A lone tyrosine is the only aromatic residue in a mostly helical site otherwise rich in aliphatic and charged side chains. The site belongs to a DNA-binding helix-turn-helix domain-containing protein from Sorangium cellulosum, and the binder is a nanobody. All structures and binding effects here come from computation, not experiment.

Target: MAAESDGAACAAPPAEAPTPQPGADAMARLRQEMKALERQRVVEALEQSAGNQTRAAKLLGISLRTLINRIDEYGIPRPRKRMS

Starting nanobody: QVQLQESGGGLVQAGGSLRLSCAASGGTFNLRAMAWFRQAPGKAREFAAGILVVFGTTDYEDSVKGRFTISRDNAKNTMYLQMNSLKPEDTAVYYCAAIERRYDPSGGRPYLYDYWGKGTQVTVSS

Modelled complex:
């Protein structure tokens, strides 16, 4: 399928059983669209929250842990990097 | 593991309405998206409507916008497709589909797994 990776945090699925799956191309497109829509929603929430992850998670109606997992999964850049 | 069961299909006159249901069972804690696809005779299975489970965002094929409404009852793990103003070209087998985020039992990275229902026939007579 024309699936680009799900982001750095999400591995390809294990090899599936050799069962015919009608609609596999259509499902692959749904997977790609889902990832694009989710990524865009997360980016928008982070922008609206000025990079504050706790506030962004609240805007999205999800837990902070879920938000962090999505950020990692989609490789979304974080606004600040601290060097100590 | 996840099982999807469609219901609500049948025969309806053009201009009529039907409501399809898709019940998900069997370990559905990590569903990311659900969708309805349809397949007319001799044609490829194509997307009709979808919903992101966590964010609630919906999307529709252009030919059904304004006539079909997808929704989901999270407590029942059931997705619905309200189909109004039905046309003969809406005749198809309608399939429920779902995407789950799963973890490898060996501790590998999570991955996405796809599920299909068995389909329910919708026939719209002129």
């Amino acid at each position: 399928m024309a699936a680009e990776s799900d982001g750095a945090a999400c591995a390809a699925p294990p090899a599936e059983a050799p069962t015919p799956q009608p609609g596999a191309d259509a499902m692959a497109r749904l997977r790609q669209e889902m990832k694009a829509l989710e990524r865009q929603r997360v980016v928008e929430a982070l922008e609206q929250s000025a990079g504050n992850q706790t506030r962004a998670a609240k805007l999205l109606g999800i837990s902070l842990r879920t938000l962090i997992n999505r950020i990692d999964e989609y490789g979304i850049p974080r606004p600040r990097k601290r060097m100590s | 593991q996840v099982q999807l069961q469609e219901s609500g299909g049948g025969l309806v006159q053009a201009g009529g309405s039907l409501r399809l249901s898709c019940a998900a069972s069997g370990g559905t804690f990590n569903l990311r998206a659900m969708a309805w696809f349809r397949q007319a005779p001799g044609k490829a299975r194509e997307f009709a409507a979808g919903i992101l489970v966590v964010f609630g965002t919906t999307d529709y094929e252009d030919s059904v916008k304004g006539r079909f409404t997808i929704s989901r009852d999270n407590a029942k793990n059931t997705m619905y497709l309200q189909m109004n103003s039905l046309k003969p070209e809406d005749t198809a087998v309608y399939y429920c589909a779902a995407i789950e985020r799963r973890y490898d039992p060996s501790g590998g990275r999570p991955y996405l797994y796809d599920y299909w229902g068995k389909g329910t026939q919708v026939t719209v007579s002129s």

Residues are numbered sequentially along each chain, without an antibody numbering scheme. Each trial mutates the template, the best design so far.

## Trial 1: the end of CDR3

What do Y111I, Y113W and D114N do together? Predicted binding is reduced. In the template, binder Y111 rests on target P13 and P14, Y113 grazes the target, and D114 forms a salt bridge with target R31. Asparagine removes that charge, but the variant has no reliable pose, and no single mutation can be blamed.

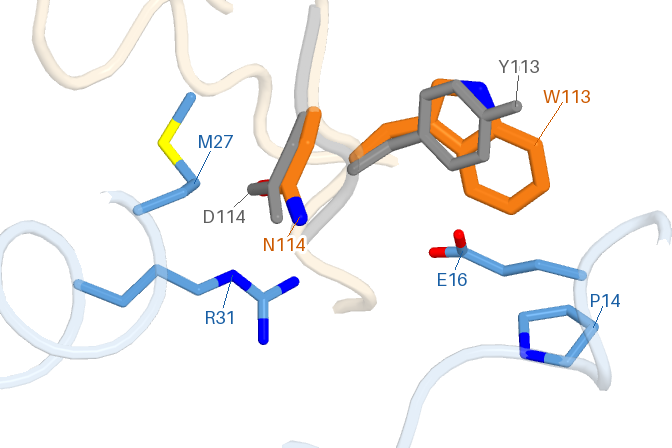
D114N and Y113W overlaid on the template's pose near target P14, E16, M27 and R31, with old side chains gray, new ones orange and target residues blue. Dashes in these pictures mark polar contacts in a single prediction; the text follows the consensus of the predictions, so the two can differ.

## Trial 2: a ring in CDR2

How does V54Y fare? It ranks worse. The binder's valine only brushes target I62 and R70. Tyrosine may be too bulky for that space, though its placement is uncertain.

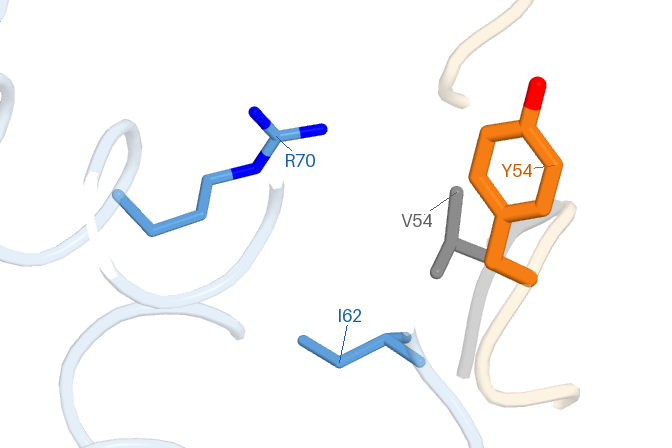
V54Y overlaid on the template's pose beside target I62 and R70.

## Trial 3: hydrophobic side chains in CDR3

What follows from R109F, Y111L and D114I? The modelled interface deteriorates. Binder R109 has little contact to lose, but the mutations remove the Y111 ring from the target's prolines and the D114 charge from target R31. With no dependable pose, nothing shows the new hydrophobic groups finding partners.

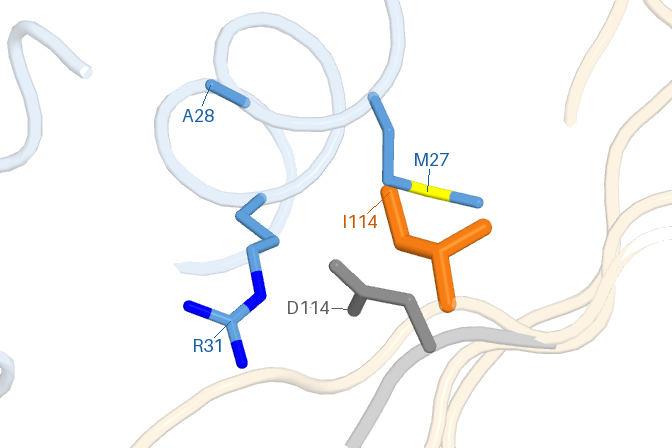
D114I overlaid on the template's pose near target M27, A28 and R31.

## Trial 4: position 109

And R109Y on its own? Predicted binding is reduced. The binder's arginine merely skims target A8 and A9, near the N-terminus, and the variant cannot be placed with confidence. Such faint contacts do not explain the loss.

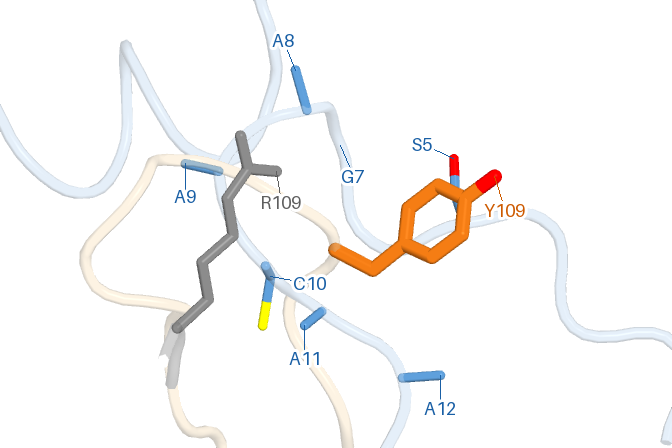
R109Y overlaid on the template's pose along target residues G7 to A12.

## Trial 5: an acid, a glycine and a tyrosine

What happens with V54D, A97G and G108Y? Predicted binding is improved, and all three enter the template. Where valine barely reached, binder D54 forms a salt bridge with target R70 and lies against T66. Binder G97, like the alanine, only grazes target M27, and position 108 still has no steady contact.

Elsewhere, binder R32 gains packing against target M34, and binder F37 against target M27. The new charge pair is a plausible cause, but this trial does not isolate it.

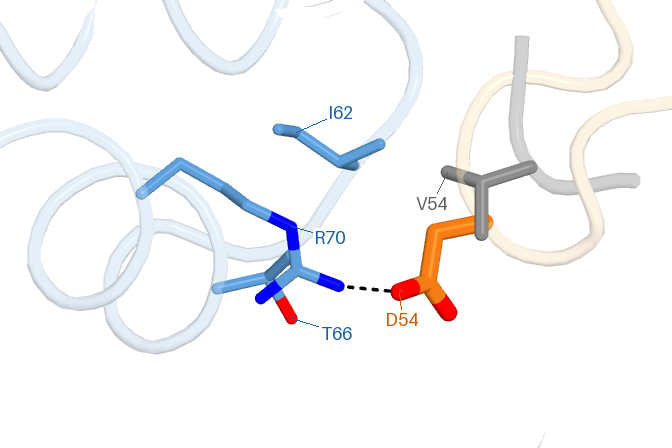
V54D beside target I62, T66 and R70.

## Trial 6: positions 35, 54 and 113

How do A35V, D54E and Y113N compare? The variant ranks far worse and has no trustworthy pose. Binder A35 already touches target L30, so valine may crowd it. Glutamate keeps the charge at 54 but may be too long to pair well with target R70. The loss of binder Y113, which brushes target R31, could also contribute.

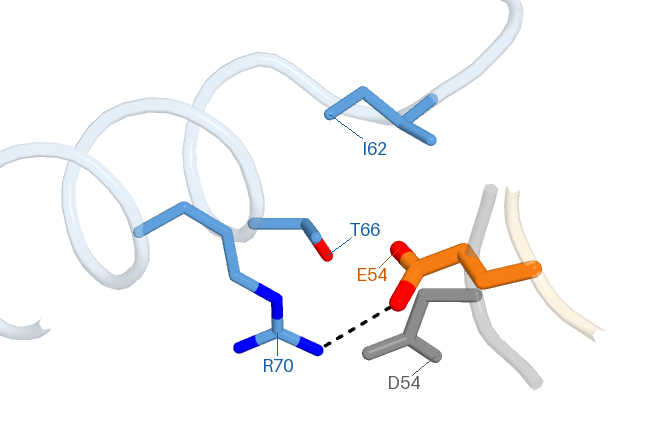
D54E beside target I62, T66 and R70.

## Trial 7: three aromatics

What comes of R32W, L52F and Y113W? The modelled interface deteriorates sharply, leaving the pose unresolved. Binder R32 forms salt bridges with target E38 and E73 and a hydrogen bond to Y74, the lone tyrosine. Tryptophan cannot supply that charge. Phenylalanine may also fit less well than binder L52 against target M34, while position 113 has little contact to judge by.

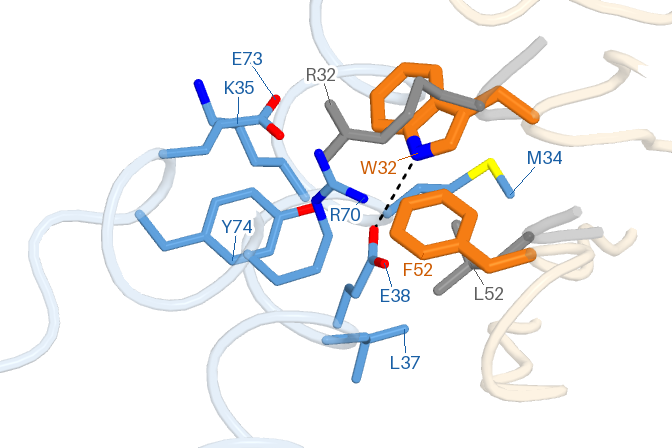
R32W and L52F among target M34, L37, E38, R70, E73 and Y74.

## Trial 8: shifting charge in CDR3

What about R101Y, L112D and Y113I? Predicted binding is greatly reduced. Binder R101 pairs with target E73, although it also sits near the like charge of R70. Binder L112 packs against target R31 and hydrogen-bonds to it through the backbone. Aspartate could in principle pair with that arginine, but no reliable pose emerges, and the lost packing or salt bridge may matter more.

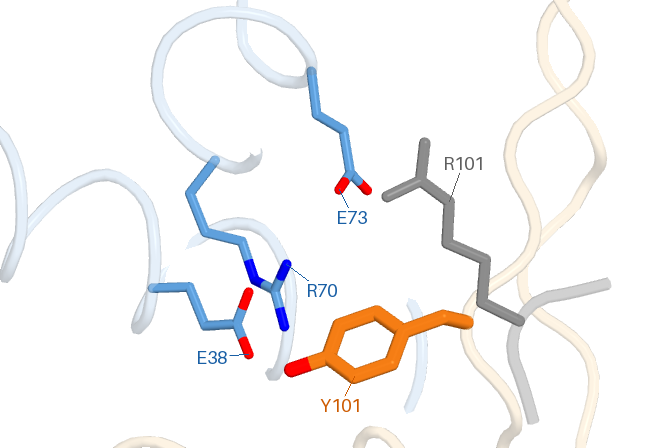
R101Y overlaid on the template's pose near target E38, R70 and E73.

## Trial 9: swapping polarity

Where do A35Q and D54L lead? The design ranks far worse. Glutamine puts a longer, polar group where the binder's alanine meets target L30, and leucine cannot form a salt bridge with target R70. Either could be responsible, and the pose is too uncertain to tell.

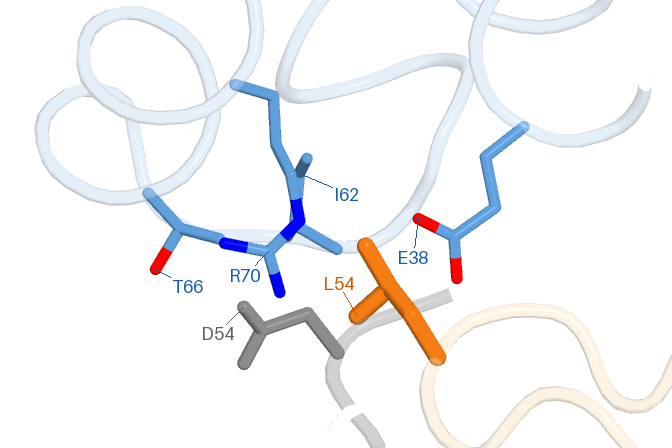
D54L near target E38, I62, T66 and R70.

## Trial 10: tryptophan at 114

What does D114W do alone? Predicted binding is strongly reduced, with no convincing pose. The binder's aspartate lies against target M27 and pairs with R31. Tryptophan removes the charge and adds much bulk, and this trial cannot separate those effects.

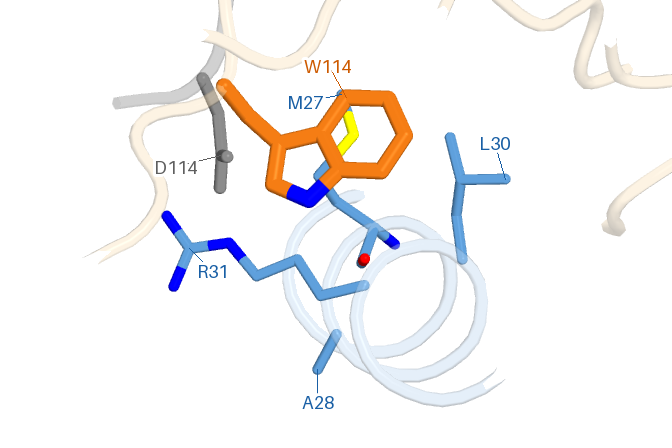
D114W overlaid on the template's pose near target M27, A28, L30 and R31.

## Trial 11: lysine at 32

How does R32K fare alongside Y113L and D114F? The modelled interface deteriorates badly. Lysine stays positive but lacks the broad guanidinium group with which binder R32 can engage target E38, E73 and Y74 at once. Phenylalanine also puts another ring at binder position 114, so the cause is ambiguous, and the pose is undetermined.

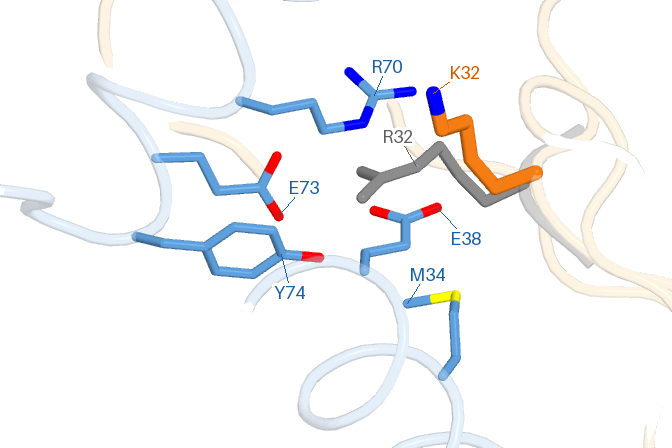
R32K overlaid on the template's pose among target M34, E38, R70, E73 and Y74.

## Trial 12: small polar side chains

What is the effect of D54N, I99T and Y115S? The variant ranks far worse and cannot be reliably placed. Binder I99 nestles against target M27, L30 and R31, a surface that the smaller, polar threonine probably covers poorly. Asparagine gives up the charge facing target R70, whereas binder Y115 only skims target M27.

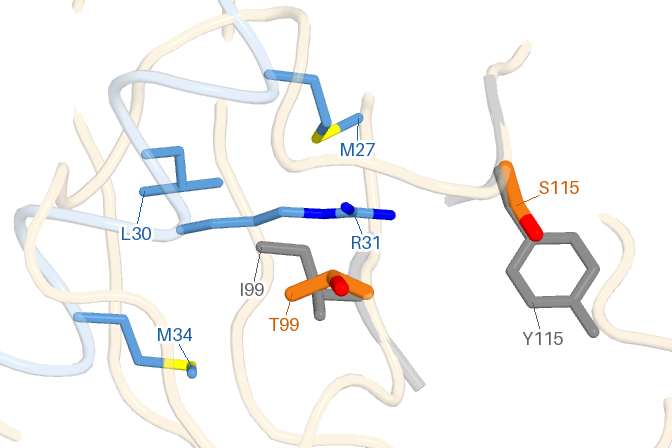
I99T and Y115S overlaid on the template's pose near target M27, L30, R31 and M34.

## Trial 13: positions 97 and 113

What do G97D and Y113F bring? Predicted binding is much reduced, and the pose is in doubt. Binder Y113, which barely meets target R31, loses only a hydroxyl. The likelier culprit is aspartate at 97, which would put a charge near hydrophobic target M27.

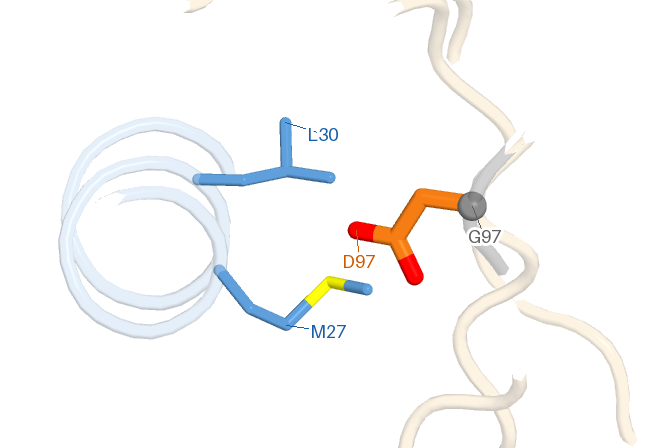
G97D overlaid on the template's pose near target M27 and L30.

## Trial 14: a charge reversal

How does R102E fare in CDR3? It ranks worse, without a dependable pose. Binder R102 has no steady target contact, so the contacts offer no explanation.

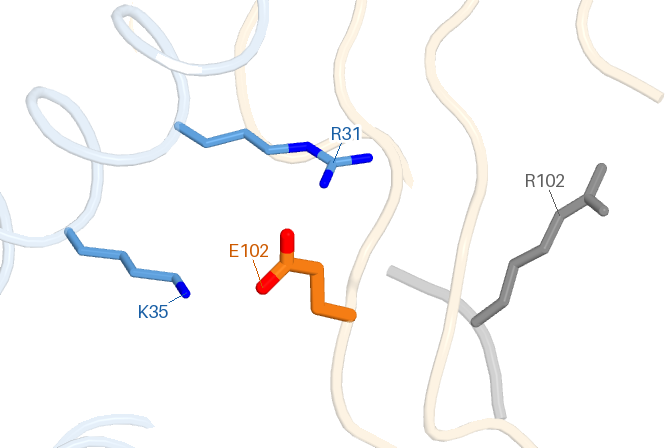
R102E overlaid on the template's pose near target R31 and K35.

## Trial 15: positions 57 and 114

What happens with T57I and D114G? The modelled interface improves, and both join the template. In CDR2, binder T57 trades a hydrogen bond to target R41 for isoleucine packing, which suits the hydrocarbon stretch of an arginine. Binder G114 gives up the salt bridge and only grazes target M27 and R31. Binder I99 gains contact with target M34 and binder W116 with target A26, while binder F37 loses target M27.

The salt bridge at 114 is therefore dispensable here. Glycine may let its neighbors settle where larger replacements did not, although neither mutation is tested alone.

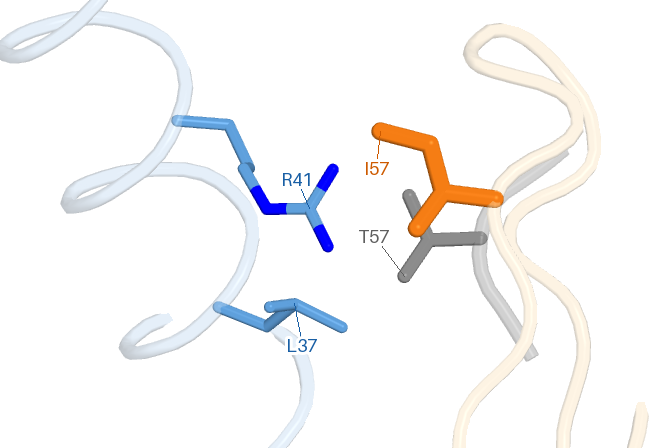
T57I beside target L37 and R41.

## Trial 16: tyrosine at 57

What if I57Y follows? Predicted binding is greatly reduced. The binder's isoleucine fits against target R41. Aromatic rings can stack on arginine, but this one finds no secure pose, which suggests that the space suits a compact side chain.

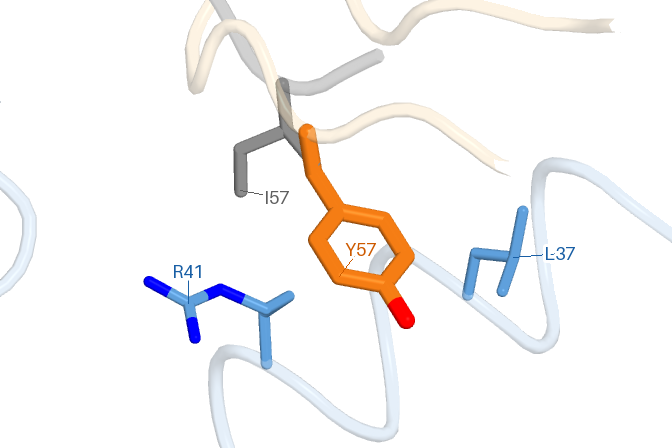
I57Y beside target L37 and R41.

## Trial 17: neighbors in CDR1

How do R32Q and A33D compare? The design ranks far worse, with an uncertain pose. Glutamine cannot form the salt bridges of binder R32, and aspartate places a charge where binder A33 touches target M34. Together they make CDR1 more negative near target E38 and E73, which is probably unfavorable.

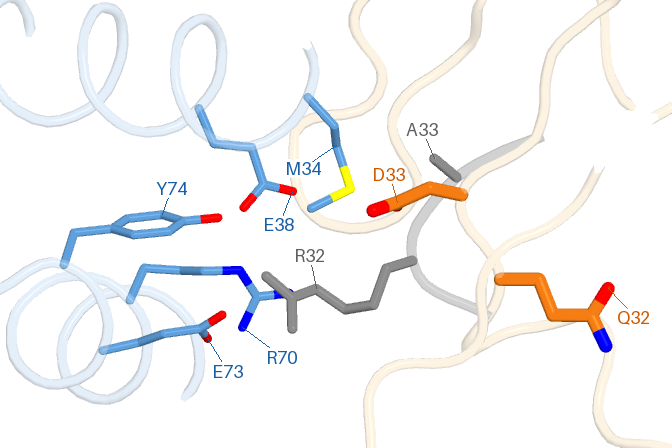
R32Q and A33D overlaid on the template's pose near target M34, E38, R70, E73 and Y74.

## Trial 18: positions 32 and 55

What does R32K do with F55V? The modelled interface deteriorates severely, and no clear pose remains. Binder F55 spans target E38, V42, L60 and I62, probably too broad a patch for valine. Lysine may again disturb the polar network at binder position 32, so the blame cannot be divided.

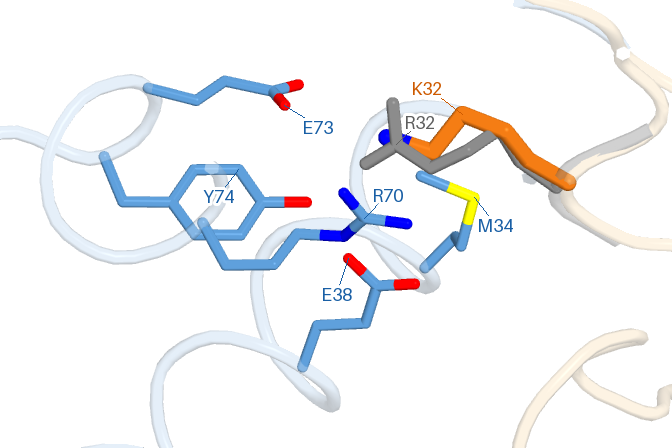
R32K overlaid on the template's pose near target M34, E38, R70, E73 and Y74.

## Trial 19: returning to 102

How does R102E fare now that the template carries I57 and G114? Predicted binding is improved, and the mutation is kept. Neither side chain at 102 steadily touches the target, but binder P110 now rests against target E73. An indirect effect on the loop or its net charge is possible. The contacts do not explain the reversal from trial 14, which cautions that a result can depend on the template.

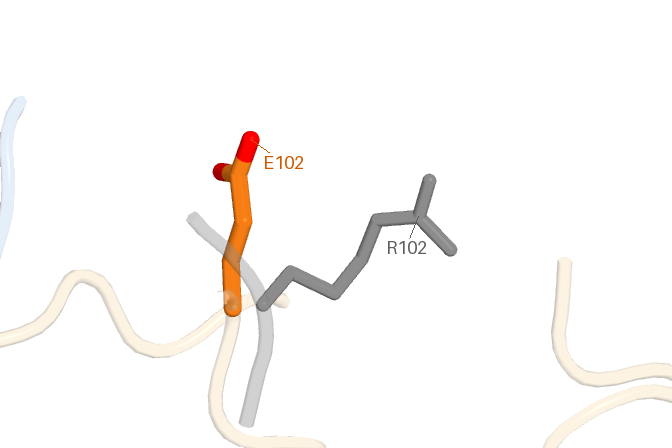
R102E, with no target residue close enough to be drawn.

## What the predictions favor

The best design carries V54D, T57I, A97G, R102E, G108Y and D114G. It ranks far better than the start, with moderate confidence in its predicted interface.

Final nanobody: QVQLQESGGGLVQAGGSLRLSCAASGGTFNLRAMAWFRQAPGKAREFAAGILVDFGITDYEDSVKGRFTISRDNAKNTMYLQMNSLKPEDTAVYYCGAIEREYDPSGYRPYLYGYWGKGTQVTVSS

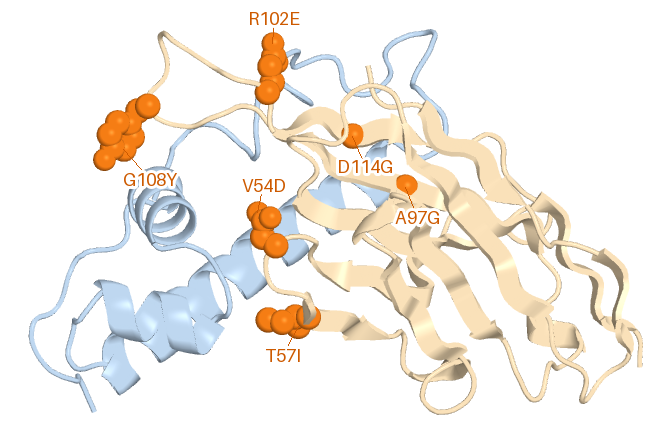
The final complex, with the target pale blue, the binder pale orange and the side chains that differ from the start as orange spheres.

The predictions favor hydrophobic cover for target A26, M27, L30 and M34, supplied by binder A33, A35, F37, L52, I99 and W116. Binder F55 provides a broad ring for target V42, L60 and I62, while compact I57 lies against target R41 and binder L112 against target R31. The charged patch appears to want an arginine at binder 32, for target E38, E73 and Y74, and an aspartate at binder 54, for target R70.

The predictions disfavor tyrosine at binder 54 or 57 and tryptophan at 114, where the best design has glycine. Less certainly, since these mutations come in groups, they argue against replacing binder R32, shrinking F55 or I99, enlarging A35, or putting acids at 33 and 97, beside the target's methionines.